# Nanobody recognition of dihydrofolate reductase

The target is dihydrofolate reductase from Verrucomicrobiota.

Target sequence: MSFSLKAIAATSLDRVIGKDGDLPWRLPDDLKWFKKITSGHTIFMGRKTWDSLRRPLPNRRNVVLSRTMKAVEGMEVIRSLKELETIGLSGDVFVIGGGELYEQLLAQCGELYLTTVLRKVPDGDAFFPEYEHLFDSKEKLAETKDFILQRWVRKTLDS

Starting nanobody, numbered sequentially along the chain: QLQLVESGGGLVQPGGSLRLSCEASGFTVRYSVIGWYRQAPGKQRELVAFITDEGSTNYADSVKGRFTISRDNAKNTVYLQMNSLRPEDTAIYYCAKLHRFDDEVLESAFNEWGKGTPVTVSS

All structures and binding outcomes here are computed predictions, with no measurements behind them.

## Design 1: p.Tyr31Met + p.Val33Asp

Under this variant, interaction with the target is predicted to be disfavoured relative to the starting nanobody, the initial reference. In the binder's CDR1 loop, Tyr31 rests against target Pro24 and Trp25, and Val33 against target Arg26. The variant has no reliable pose, so lost nonpolar packing is only an inferred cause.

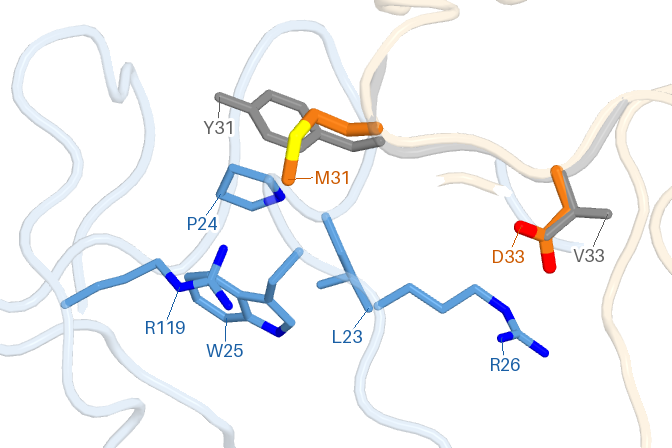
Mutations p.Tyr31Met + p.Val33Asp overlaid on the reference pose, with old side chains gray, new ones orange, and target residues, including Pro24, Trp25 and Arg26, blue. Here and below, any dashes link polar atoms that lie close in one sampled model; the text goes by what most predictions agree on, which may be fewer bonds.

## Design 2: p.Phe27Met + p.Phe101Ser

One would expect this variant to bind more weakly than the reference. Binder Phe27 in CDR1 meets target Asp22, while Phe101 in CDR3 sits among target Phe34, Leu53 and Leu57. Serine seems too small and polar for that hydrophobic patch, although the new geometry is uncertain.

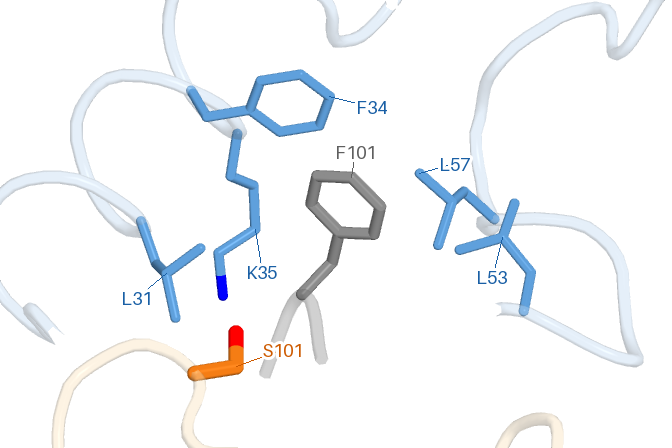
Mutation p.Phe101Ser overlaid on the reference pose, near target Phe34, Leu53 and Leu57.

## Design 3: p.His99Asn + p.Glu107Pro + p.Ser108Glu

Predicted binding after these CDR3 mutations is far stronger, and this design becomes the reference. Asn99 keeps histidine's hydrogen bond to the target's Leu53 backbone but sheds its packing against Leu53 and Arg55. Glu108 gains a backbone hydrogen bond to target Arg55, where serine had no steady contact. Position 107 still has none, though proline may stiffen the loop.

Elsewhere, binder Phe101 gains target Thr49 and Ile96, binder Asn111 bonds to the target's Ser52 backbone, and binder Asp103 leaves target Pro28. The loop appears to seat better, but no single mutation can take the credit.

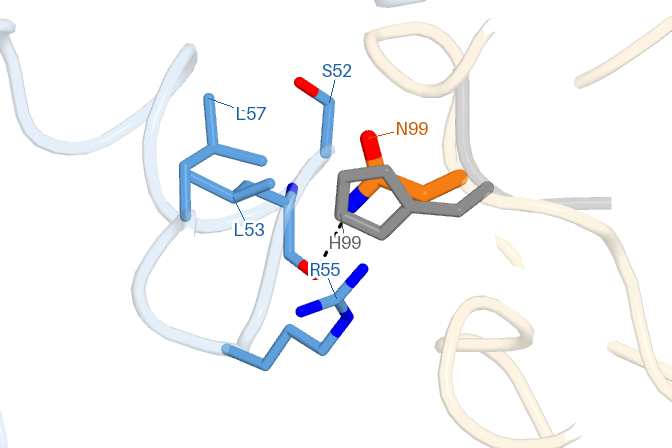
Mutation p.His99Asn beside target Leu53 and Arg55.

## Design 4: p.Phe27Tyr + p.Asn99Leu + p.Glu104Gln

With these mutations present, the binder's hold is expected to loosen greatly. In the reference, Phe27 contacts target Asp22 and Glu104 only grazes target Lys35. Leucine's side chain cannot reproduce the Asn99 hydrogen bond to target Leu53, a possible cause that remains unchecked without a dependable pose.

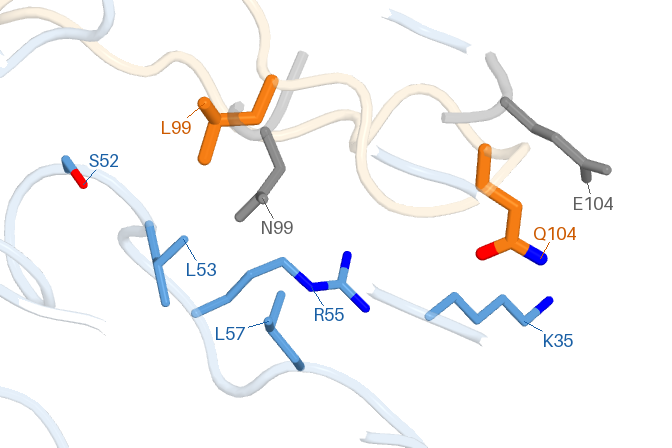
Mutations p.Asn99Leu + p.Glu104Gln with target Lys35, Leu53 and Arg55.

## Design 5: p.Gly26Asn + p.Asn99Ile + p.Arg100Gln

In short, the prediction is much worse binding. Binder Gly26 originally skims target Asp20 and Asp22, while Arg100 lies against target Leu23 and hydrogen-bonds to Ser52. The variant cannot be placed confidently, but glutamine shortens the reach at 100 and isoleucine removes the polar group at 99.

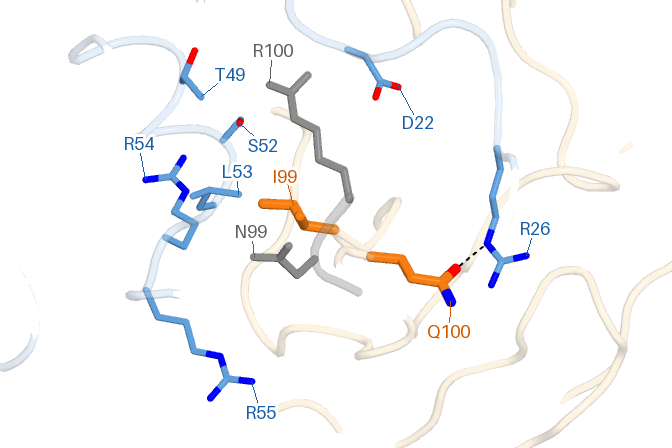
Mutations p.Asn99Ile + p.Arg100Gln near target Ser52 and Leu53.

## Design 6: p.Val33Thr + p.Phe101His + p.Asp103Leu

Under this variant, the modelled interaction is strongly disfavoured. The reference's Asp103 touches target Leu31 and Lys32 and forms a salt bridge with Lys35, which leucine cannot make. The other mutations add polarity beside target Arg26 and within the hydrophobic patch. No trustworthy pose emerges to clarify these effects.

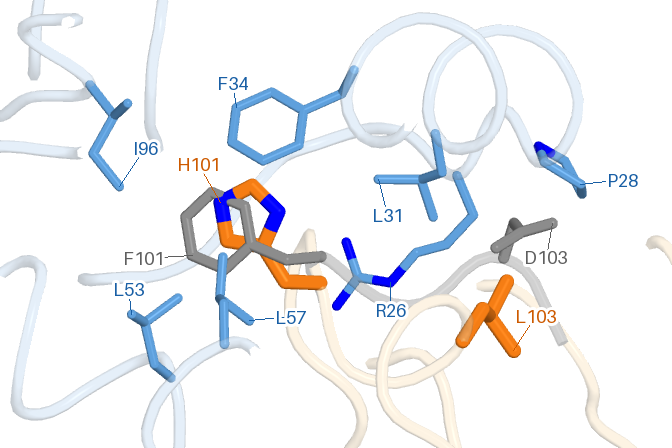
Mutations p.Phe101His + p.Asp103Leu among target Leu31, Phe34, Leu53 and Ile96.

## Design 7: p.Gly26Asn + p.Asp103Trp

One would expect weaker binding than the reference provides. Binder Asn26 only brushes target Asp20. Trp103 spreads across target Pro28, Leu31, Lys32 and Lys35 and adds a backbone hydrogen bond to Arg26, but the Lys35 salt bridge disappears. Broader contact may not repay the lost charge pairing.

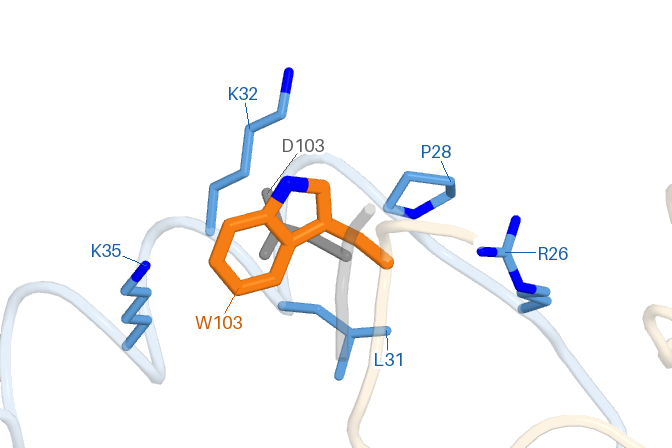
Mutation p.Asp103Trp with target Pro28, Leu31, Lys32 and Lys35.

## Design 8: p.Tyr31Leu + p.Phe101Thr

Computed binding after these mutations is far weaker. The binder loses two aromatic rings, one from target Pro24 and Trp25, the other from the patch around target Phe34. Smaller side chains probably cover these surfaces poorly, though their placement is unresolved.

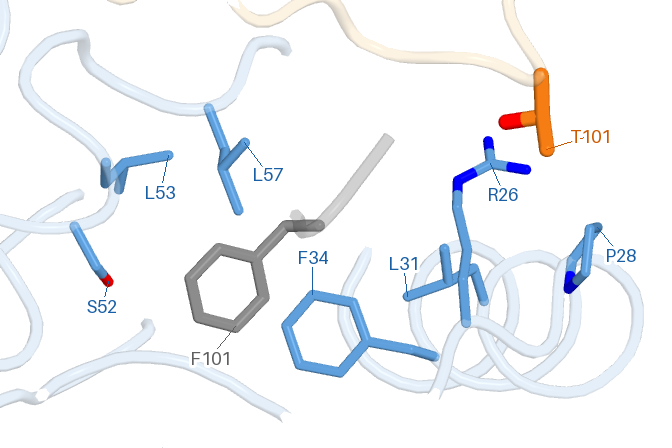
Mutation p.Phe101Thr overlaid on the reference pose, near target Phe34, Leu53 and Leu57.

## Design 9: p.Tyr31Leu + p.Glu108Trp

Provided both mutations are present, the predicted hold loosens sharply, even with binder Phe101 intact. The ring facing target Pro24 and Trp25 is again removed, and bulky Trp108 might disturb the backbone bond to target Arg55. No convincing pose supports either explanation.

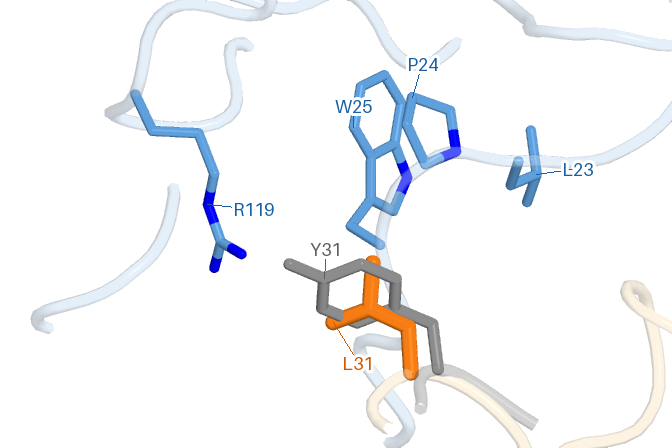
Mutation p.Tyr31Leu beside target Pro24 and Trp25.

## Design 10: p.Leu98Ile + p.Phe101Val + p.Asp103Ser

Briefly put, much worse binding is expected. Binder Leu98 has only marginal contact with target Arg26. The likelier causes, inferred without a settled pose, are less hydrophobic bulk at 101 and no charge at 103 to pair with target Lys35.

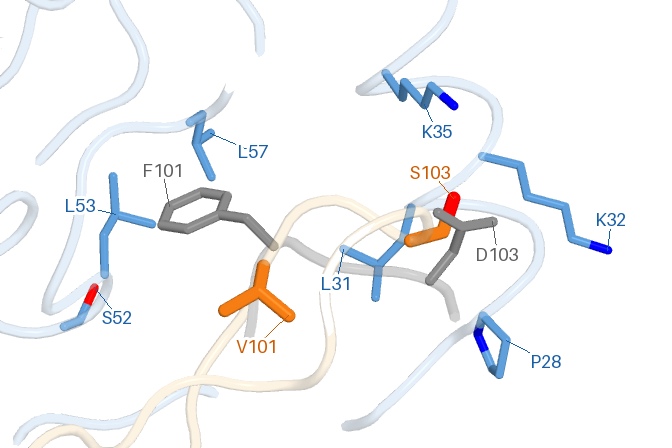
Mutations p.Phe101Val + p.Asp103Ser near target Lys35, Leu53 and Leu57.

## Design 11: p.Asp53Asn + p.Glu112Trp

Under this variant, interaction is predicted to be favoured, and it becomes the reference. In CDR2, Asn53 stays against target Arg26, trading a salt bridge for hydrogen bonds to that residue, including its backbone. In CDR3, Trp112 replaces a salt bridge to target Arg54 with packing, plausibly because aromatic faces suit arginine's flat cation. Either exchange could supply the gain.

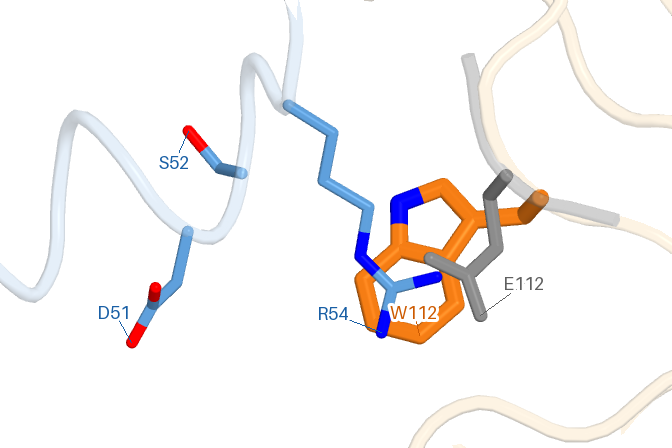
Mutation p.Glu112Trp with target Asp51, Ser52 and Arg54.

## Design 12: p.Asn53Glu + p.Asn99Val

One would expect this variant to bind far more weakly than the new reference. It replaces the binder amides that hydrogen-bond to target Arg26 and the target's Leu53 backbone. Its contacts are undetermined, but a nonpolar residue at 99 again accompanies a large loss.

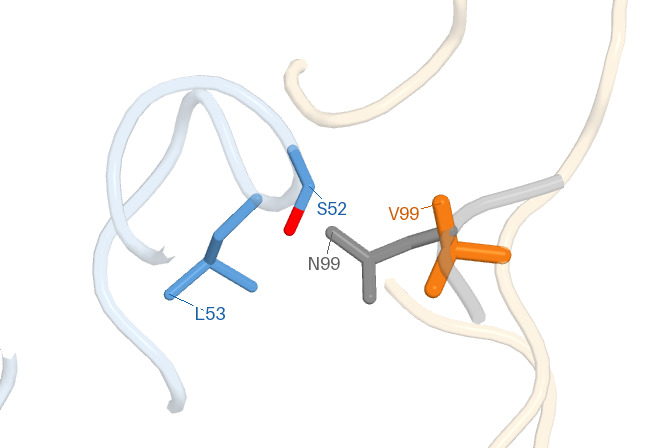
Mutation p.Asn99Val overlaid on the reference pose, beside target Ser52 and Leu53.

## Design 13: p.Phe27Tyr + p.Tyr31Val + p.Asp103Ser

Modelled binding after these mutations is weaker. Tyr27 adds packing and a hydrogen bond at target Leu23, and Val31 still meets target Pro24 and Trp25. Ser103 gains a backbone bond to target Arg26 but loses Lys32 and the Lys35 salt bridge. The missing charge, or the smaller surface at 31, may outweigh the new bonds.

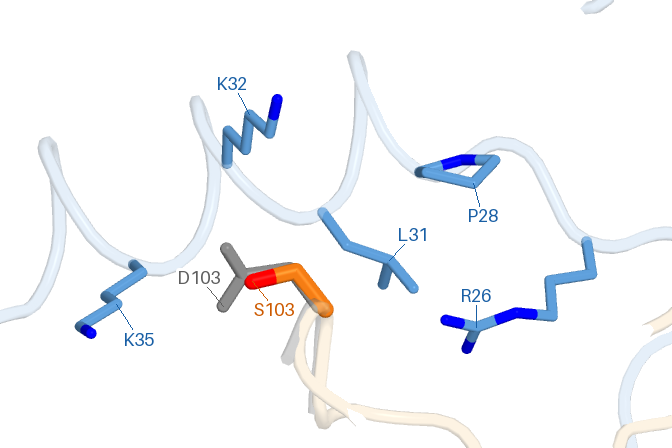
Mutation p.Asp103Ser with target Arg26, Leu31, Lys32 and Lys35.

## Design 14: p.Arg100Tyr + p.Asn111His

With this CDR3 pair present, the hold is predicted to loosen greatly. Tyr100 retains contact with target Leu23 but loses Ser52. His111 leans on target Arg54 and Arg55, giving up hydrogen bonds to Ser52, Leu53 and Arg54. Binder Phe101 also loses target Ile96, and Glu108 its bond to target Arg55, suggesting that this polar network positions the wider loop.

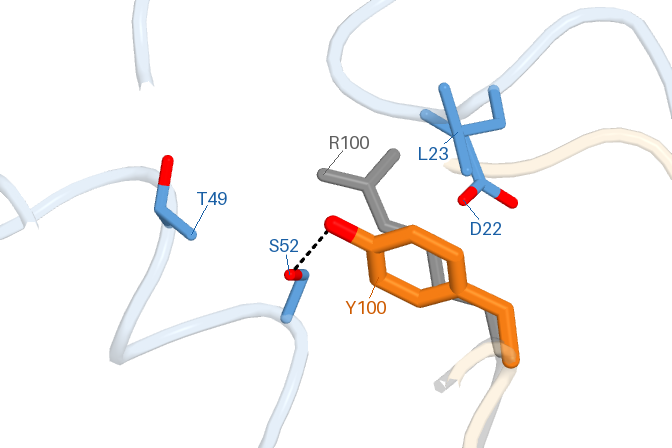
Mutation p.Arg100Tyr near target Leu23 and Ser52.

## Design 15: p.Ser32Asn + p.Asn53Glu + p.Asp102Ala

In short, better binding is predicted, and this design becomes the reference. Asn32 hydrogen-bonds to target Asp22, where serine had no stable partner. Glu53 exchanges hydrogen bonds for a salt bridge with target Arg26. Ala102 keeps a backbone bond to that arginine but forfeits a salt bridge with target Arg55.

Binder Asn99 also loses its bond to target Leu53, and Arg100 its contact with target Leu23, so the contacts only partly explain the gain. Glu53 is tolerated here, which points toward Val99 as the liability in design 12.

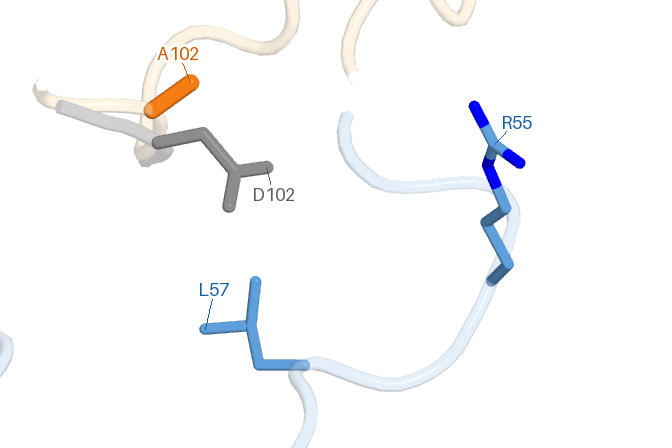
Mutation p.Asp102Ala with target Arg55 and Leu57.

## Design 16: p.Tyr31Phe + p.Glu53Thr + p.Asp103Thr

Under this variant, the computed interaction is strongly disfavoured. All three positions keep their packing partners, and binder Arg100 regains target Leu23. However, the threonines cannot sustain the salt bridges with target Arg26 and Lys35, a plausible cause, although the missing hydroxyl at 31 could contribute.

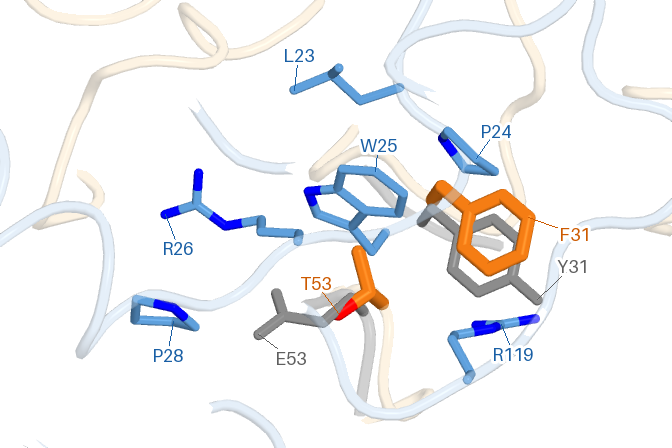
Mutations p.Tyr31Phe + p.Glu53Thr beside target Pro24, Trp25 and Arg26.

## What the target wants from a binder

Design 15 is the best overall, combining the mutations carried forward from designs 3, 11 and 15. It is predicted to bind far better than the start, with moderate confidence in its interface.

Final sequence: QLQLVESGGGLVQPGGSLRLSCEASGFTVRYNVIGWYRQAPGKQRELVAFITEEGSTNYADSVKGRFTISRDNAKNTVYLQMNSLRPEDTAIYYCAKLNRFADEVLPEAFNWWGKGTPVTVSS

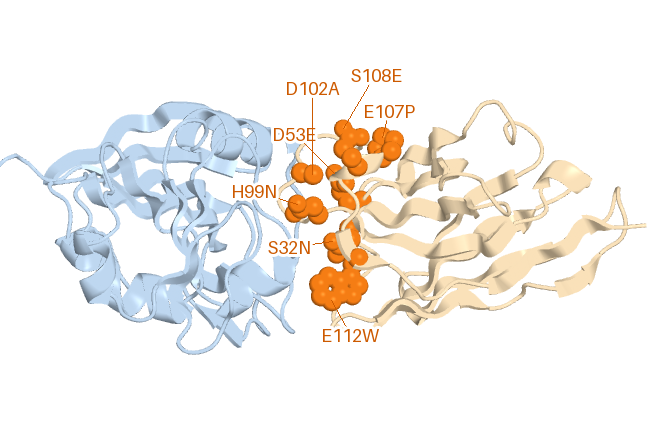
The final complex, with the target pale blue, the binder pale orange and side chains that differ from the start as orange spheres.

The predictions favour aromatic binder residues on three surfaces: Phe101 against target Phe34, Thr49, Leu53 and Leu57; Tyr31 against target Pro24 and Trp25; and Trp112 against target Arg54. They also favour acidic Asp103 opposite target Lys35, and glutamate or asparagine at 53 to engage target Arg26, with binder Val33 alongside. Binder Phe27 and Asn32 meet target Asp22, while hydrogen bonds from Arg100, Asn111 and the backbone at 108 and 110 secure CDR3 along target Ser52 to Arg55.

Changes to avoid are smaller or polar residues at binder position 101, aliphatic residues at 31 or 99, loss of the charge at 103, and joint replacement of Arg100 and Asn111. Because every design changes several residues at once, each preference remains an inference.